# Designing a minibinder for a PadR transcription regulator

The target is the transcription regulator PadR N-terminal domain-containing protein from Alphaproteobacteria.

Target sequence: MHRHHNWKAHREHRGRGPFGGGFGGGEHWGGRGRHGGGPRIGRLLEHGDLRFVILALLKDKPSHGYELIRALEERTGGSYRPSPGVIYPTLSLLEDEGFARQTGAEGGRKAYEITETGLEALERNKPAVDAVFARLNEAAESSPRSSPRVARAMQNLGMALKLKLSGERPSEAQVDAIVAAIDEAVAKIEKA

Starting binder: SDRKEEIRARFEAMLEEARRRGVDPEVIDDMRSFFEDALDNAENDGEADAAFFDAYDMFLEAAQ

Modelled complex:
């Protein structure tokens, strides 16, 4: 049964700036936050958990925001891929706190590295950091694994539908075209 | 390739719309930083599409 409580507060237009949506990654994690099974990544990344995960990844090597997204996806066997709308505000927060800094900005790309203060924060919070990574490893081991390419195709379909169906009500002709395209894909998948 | 060129054009149009709506310049910079890395690493059309859609999601969140 679906829980009806506090993830609604997550949807309110709270906060200012890109990070002002609170711990935002949860609302875009492919709807898996509502399904049962093993530990869900959304439940594992409560307030502050993503900060420590990102800091720990930056401790291993300086990284661009895109590389951090890829690293989390790989570490979790594809079960968790944070959106850039979650990663970049978290990087900005870490910079404001002095835990991370930019190490270059060429061609519109930013790389980040952990600072000495960030290393101290990881050490101060070592039990919590270790617990978060233990939960991520358990989620990766217990989650059904699908091809990352199939998962990306599904995400692309979802976003295409979101774009087409947001705002004004689609015409009946548009609905018919969408349904026909999806029905054709199903038929082709069954014959693969 | 033609697909990456098409996706870049869509991204540039989206970025201009974000500027027109007064989206925070820091978010504009983040959208570009992500998009350039994702598009450069895209090995096929699906990954190029994902680069655009993920950047679009950043725009939607910032425009609220």
């Amino acid at each position: 049964m679906h829980r009806h409580h506090n993830w609604k507060a997550h949807r309110e237009h709270r906060g200012r700036g890109p990070f002002g949506g609170g711990f935002g990654g949860g609302e875009h994690w492919g709807g898996r936050g509502r399904h049962g099974g093993g530990p869900r990544i959304g439940r594992l990344l409560e307030h502050g958990d993503l900060r420590f995960v990102i800091l720990a990844l930056l401790k291993d090597k300086p990284s661009h925001g895109y590389e951090l997204i890829r690293a989390l996806e790989e570490r979790t066997g594809g079960s968790y891929r944070p959106s850039p709308g979650v990663i970049y505000p978290t990087l900005s927060l870490l910079e404001d706190e002095g835990f991370a800094r930019q190490t270059g900005a060429e061609g519109g790309r930013k790389a980040y590295e952990i600072t000495e203060t960030g290393l101290e924060a990881l050490e101060r919070n070592k039990p919590a950091v270790d617990a978060v990574f233990a939960r991520l490893n358990e989620a990766a081991e217990s989650s059904p694994r699908s091809s990352p390419r199939v998962a990306r195709a599904m995400q692309n379909l979802g976003m295409a539908l979101k774009l087409k169906l947001s705002g004004e009500r689609p015409s009946e002709a548009q609905v018919d075209a969408i349904v026909a395209a999806i029905d054709e894909a199903v038929a082709k998948i069954e014959k693969a | 390739s033609d697909r990456k060129e098409e996706i870049r054009a869509r991204f540039e149009a989206m970025l201009e719309e974000a500027r027109r709506r007064g989206v925070d310049p820091e978010v504009i910079d983040d959208m570009r930083s992500f998009f350039e890395d994702a598009l450069d690493n895209a090995e096929n059309d699906g990954e190029a599409d994902a680069a655009f859609f993920d950047a679009y999601d950043m725009f939607l969140e910032a425009a609220q």

Every structure and outcome here is computed, and none comes from an experiment.

## Trial 1

Is changing the binder's glutamate 26 to lysine and glutamate 61 to glutamine a predicted improvement or a regression?

An improvement. In helix 2, Lys26 keeps the hydrogen bond to the target's Ser92, despite a like charge nearby at Lys110. In helix 3, Gln61 settles against the target's Gly85, which glutamate only grazed. Either edit could be responsible, and both enter the incumbent, the best design so far.

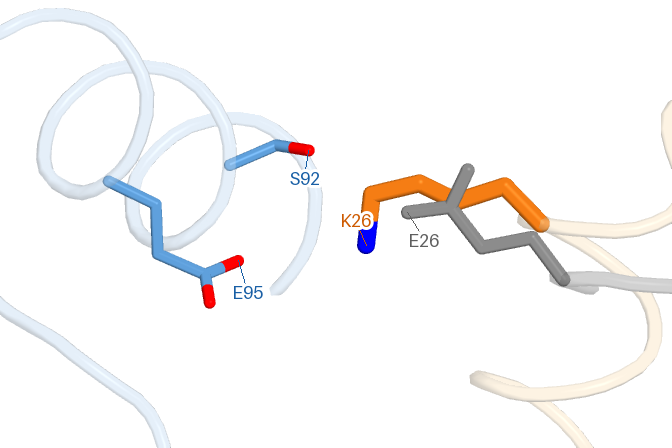
Glutamate 26 to lysine near Ser92 and Glu95, with the old side chain gray, the new orange and target residues blue. Here and below, any dashes link polar atoms that lie close in one sampled model; the description keeps to bonds found in a majority of the models.

## Trial 2

Do phenylalanine 34 to leucine and aspartate 57 to tryptophan improve predicted binding?

No, they make it far worse. Leu34 still meets the target's Pro84 and Tyr88 but loses Tyr66 and Ile69, suggesting that this hydrophobic patch needs the larger ring. Trp57 adds contact with the target's Lys162, though it cannot pair with that charge.

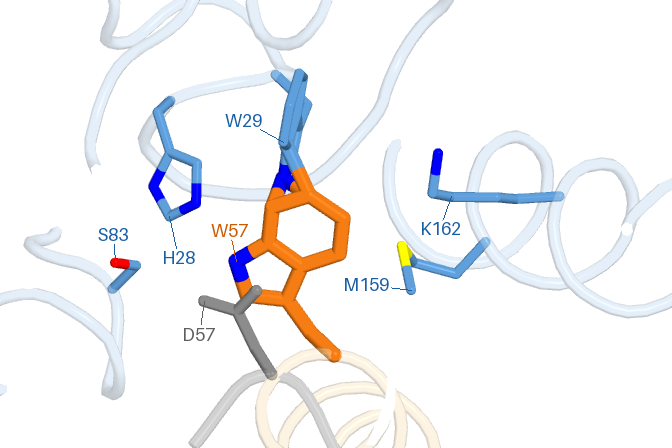
Aspartate 57 to tryptophan, with the target's Met159 and Lys162.

## Trial 3

Do lysine 26 to asparagine, aspartate 30 to lysine and phenylalanine 53 to tyrosine destabilize the modelled association?

Yes, greatly. Asn26 lets go of the target's Ser92. Lys30 takes over that hydrogen bond but forfeits the salt bridge to the target's Lys110, a plausible cost of reversing the charge. Tyr53 keeps the same neighbors, while backbone hydrogen bonds at binder positions 33 and 34 disappear.

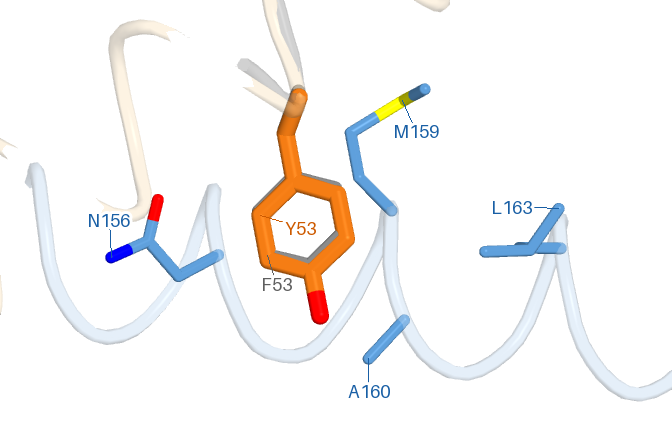
Phenylalanine 53 to tyrosine, with the target's Asn156, Met159, Ala160 and Leu163.

## Trial 4

Are glutamate 36 to tyrosine and aspartate 37 to serine a predicted step forward or back?

Neither; the variant performs on par, and the incumbent stays. Tyr36 only brushes the target's Arg109, and Ser37 keeps Tyr66 while losing His64 and Arg109. Those contacts may contribute little here.

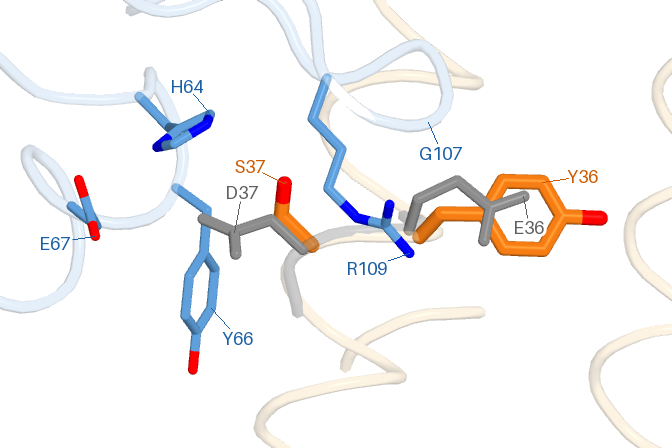
Aspartate 37 to serine and glutamate 36 to tyrosine, with the target's His64, Tyr66 and Arg109.

## Trial 5

Is binding expected to improve with arginine 21 to aspartate, aspartate 37 to tryptophan and phenylalanine 52 to isoleucine?

No, it worsens. Position 21, in helix 1, stays off the interface, and Ile52 loses a faint touch on the target's Leu163. Trp37 meets the same residues as aspartate, but the binder's Phe34 loses its backbone hydrogen bond to Tyr88. The contacts identify no clear culprit.

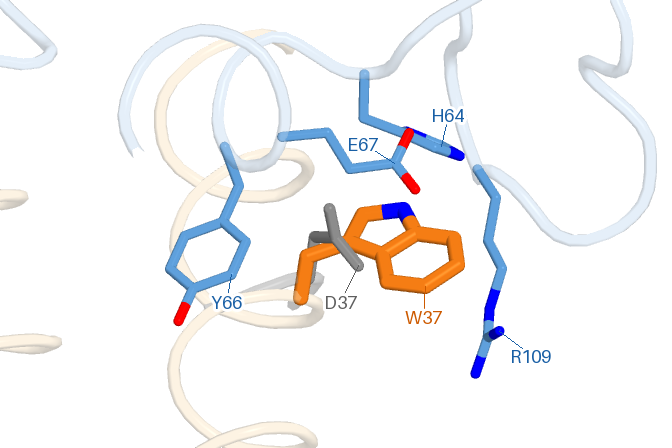
Aspartate 37 to tryptophan, with the target's His64, Tyr66, Glu67 and Arg109.

## Trial 6

Do aspartate 37 to methionine and alanine 50 to phenylalanine make the predicted complex less stable?

No, it becomes more stable. Flexible Met37 adds the target's Glu67 to His64, Tyr66 and Arg109. Where alanine reached only the target's Arg152, Phe50 also covers Arg81, Gln155 and Asn156. Burying more surface probably helps, and both edits join the incumbent.

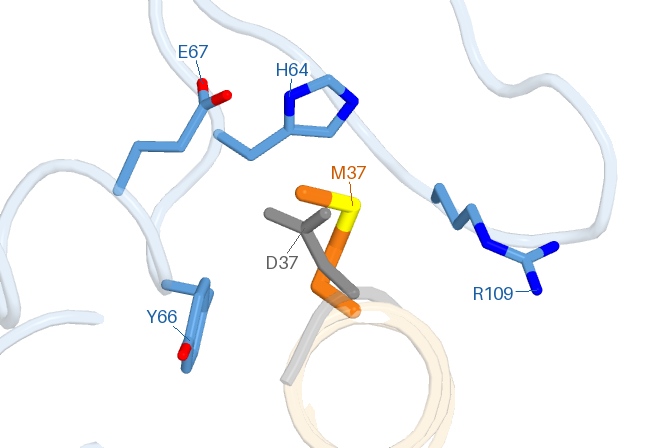
Aspartate 37 to methionine, with the target's His64, Tyr66, Glu67 and Arg109.

## Trial 7

Do serine 33 to aspartate and phenylalanine 53 to leucine bring a gain or a loss in predicted binding?

Neither, so the incumbent stands. Asp33 trades a hydrogen bond to the target's Gly108 for bonds to His64 and Tyr88. Leu53 abandons the target's Asn156, Met159 and Ala160, and the binder shifts. Gains and losses may cancel.

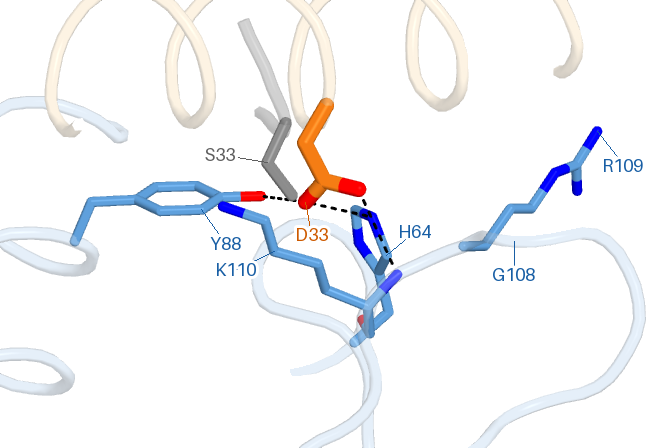
Serine 33 to aspartate, with the target's His64, Tyr88, Gly108 and Lys110.

## Trial 8

Do serine 33 to leucine and aspartate 49 to threonine strengthen modelled binding?

No, they weaken it. Thr49 rests more fully on the target's Asn156, but Leu33 lacks serine's hydrogen bonds to the backbone of Gly108 and Lys110. Salt bridges from the binder's Asp30 and Glu36 also vanish. This target loop seems to prefer a polar partner.

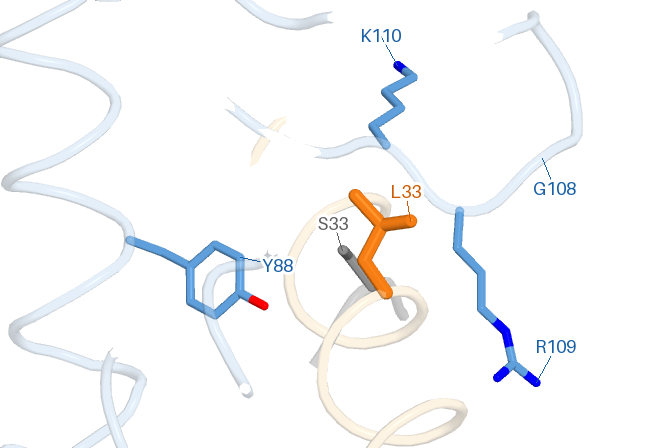
Serine 33 to leucine, with the target's Gly108, Arg109 and Lys110.

## Trial 9

Is the association predicted to loosen with aspartate 49 to asparagine and phenylalanine 50 to leucine?

No, stability is about the same, and neither edit is kept. Position 49 still just grazes the target's Asn156. Leu50 holds the target's Arg152 and Gln155 while releasing Arg81 and Asn156, so a ring appears optional.

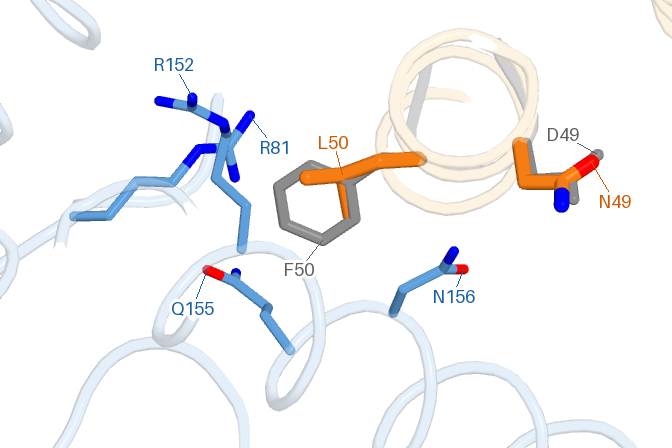
Phenylalanine 50 to leucine and aspartate 49 to asparagine, with the target's Arg81, Arg152, Gln155 and Asn156.

## Trial 10

Are serine 33 to aspartate, aspartate 54 to glutamate and tyrosine 56 to lysine a predicted improvement or a regression?

An improvement, and all three are carried forward. Asp33 again hydrogen-bonds to the target's His64 and Tyr88, this time with binder Phe53 retained. The binder's Asp29 gains a salt bridge to Lys110 as its Glu36 loses one to Arg109. Glu54 preserves the bridge to the target's Arg81, and Lys56 the contact with Leu163. The new polar network is a plausible cause, though no edit is isolated.

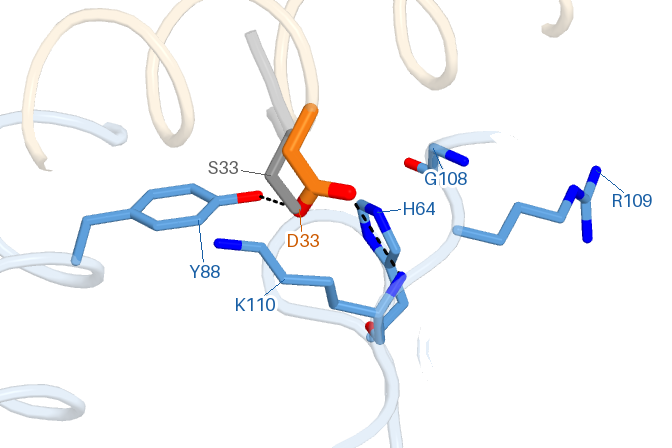
Serine 33 to aspartate, with the target's His64, Tyr88, Arg109 and Lys110.

## Trial 11

Do methionine 37 to isoleucine and leucine 60 to glutamate help predicted binding?

No, they hurt it. Branched Ile37 no longer reaches the target's Glu67 or Arg109, and Glu60 loses a light touch on Leu163. The binder shifts, breaking its Asp33 bond to His64 and its Asp29 bridge to Lys110. A new bridge from binder Glu43 to Arg152 apparently cannot compensate.

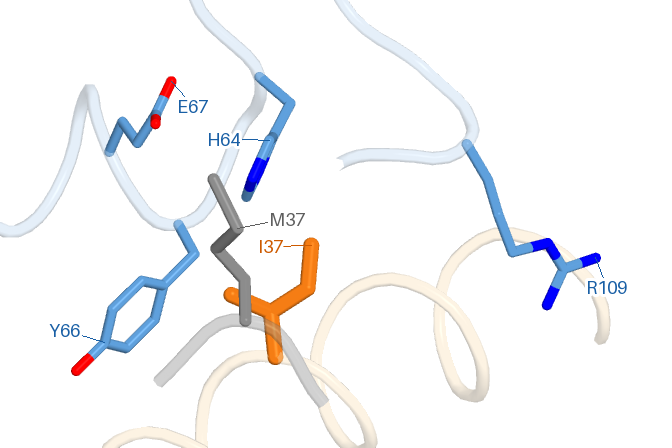
Methionine 37 to isoleucine, with the target's His64, Tyr66, Glu67 and Arg109.

## Trial 12

Do aspartate 33 to serine, methionine 37 to aspartate and aspartate 57 to glutamate make the computed association less stable?

Yes. The two reversions restore a bond to the target's Gly108 and a salt bridge to Arg109, but both positions lose His64, and the binder moves. Glu57 loses the target's Met159 and the bridge to Lys162, hinting that length matters here as well as charge.

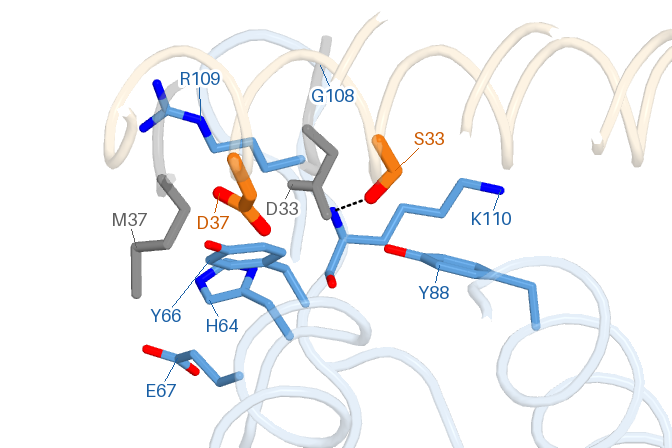
Aspartate 33 to serine and methionine 37 to aspartate, with the target's His64, Tyr66, Gly108 and Arg109.

## Trial 13

Do methionine 37 to glycine and phenylalanine 53 to asparagine raise or lower predicted affinity?

Neither, and the incumbent remains. Gly37 hardly meets the target, and Asn53 retains only its Leu163. New contacts from the binder's Asp33 and Phe34 to Tyr88, and from its Phe50 to Met159, may offset these losses.

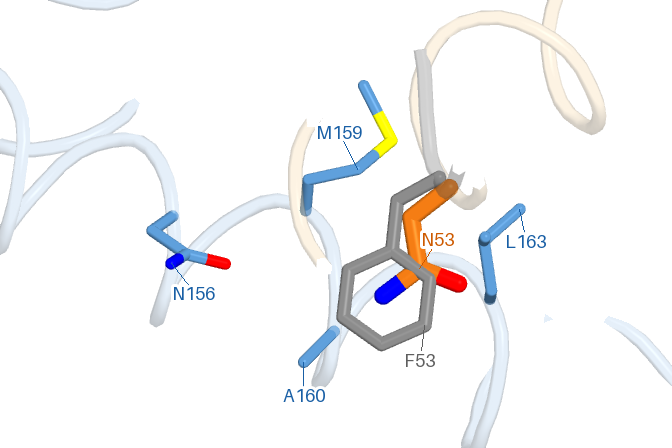
Phenylalanine 53 to asparagine, with the target's Met159, Ala160 and Leu163.

## Trial 14

Do methionine 37 to phenylalanine, phenylalanine 50 to methionine and phenylalanine 53 to glutamine improve modelled binding?

No, it declines. Phe37 keeps methionine's partners, but Met50 leaves the target's Arg81, Arg152 and Asn156, and Gln53 holds only Met159. The binder shifts, and removing both rings may leave helix 3 poorly anchored.

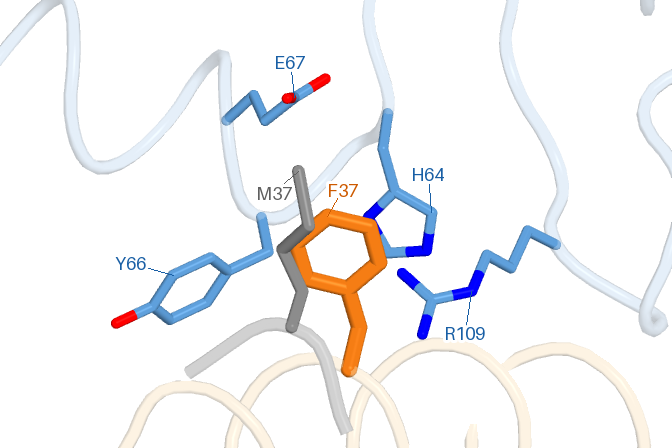
Methionine 37 to phenylalanine, with the target's His64, Tyr66, Glu67 and Arg109.

## Trial 15

Are methionine 37 to asparagine and phenylalanine 53 to leucine expected to destabilize the complex?

Yes. Asn37 hydrogen-bonds to the target's Arg109 but gives up His64 and Glu67, while Leu53 loses Met159. The binder's Asp33 and Asp29 release His64 and Lys110. Since the glycine and asparagine pair shed more packing without penalty, the contacts explain this only partly.

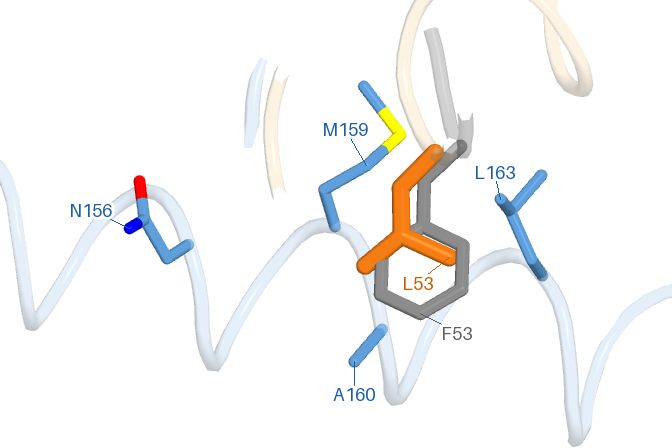
Phenylalanine 53 to leucine, with the target's Met159, Ala160 and Leu163.

## What does this target want from a binder?

The best design comes from trial 10. Its modelled interface is confident, and it is predicted to bind far better than the start.

Final binder: SDRKEEIRARFEAMLEEARRRGVDPKVIDDMRDFFEMALDNAENDGEADFAFFEAKDMFLQAAQ

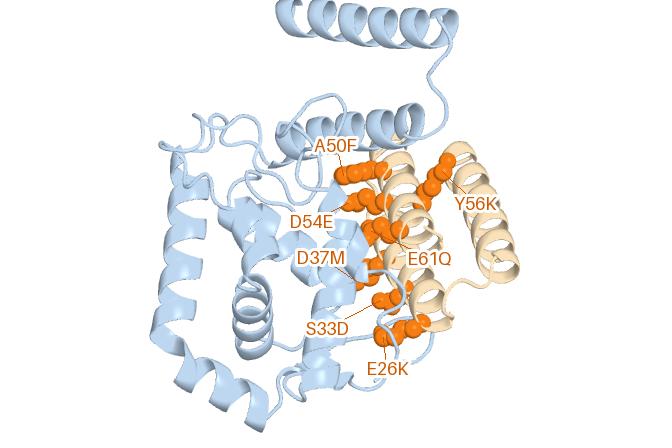
The final complex, with the target pale blue, the binder pale orange and side chains that differ from the start as orange spheres.

The predictions favor hydrophobic packing edged by acidic side chains, although combined edits leave individual contributions uncertain. On binder helix 2, they favor Phe34 against the target's Tyr66, Ile69, Pro84 and Tyr88. Binder Asp29 and Asp30 pair with the target's Lys110, and Asp33 bonds to His64 and Tyr88. Methionine suits position 37, though small residues can be tolerated.

On helix 3, they favor phenylalanine or leucine at 50, near the target's Arg152 and Gln155, and phenylalanine at 53, against Met159, Ala160 and Leu163. Binder Glu47, Glu54 and Asp57 meet the target's Arg152, Arg81 and Lys162, respectively.

Choices to avoid, each seen only alongside other edits, are lysine at 30, leucine at 33 or 34, aromatic or branched side chains at 37, tyrosine at 53 and longer side chains at 57.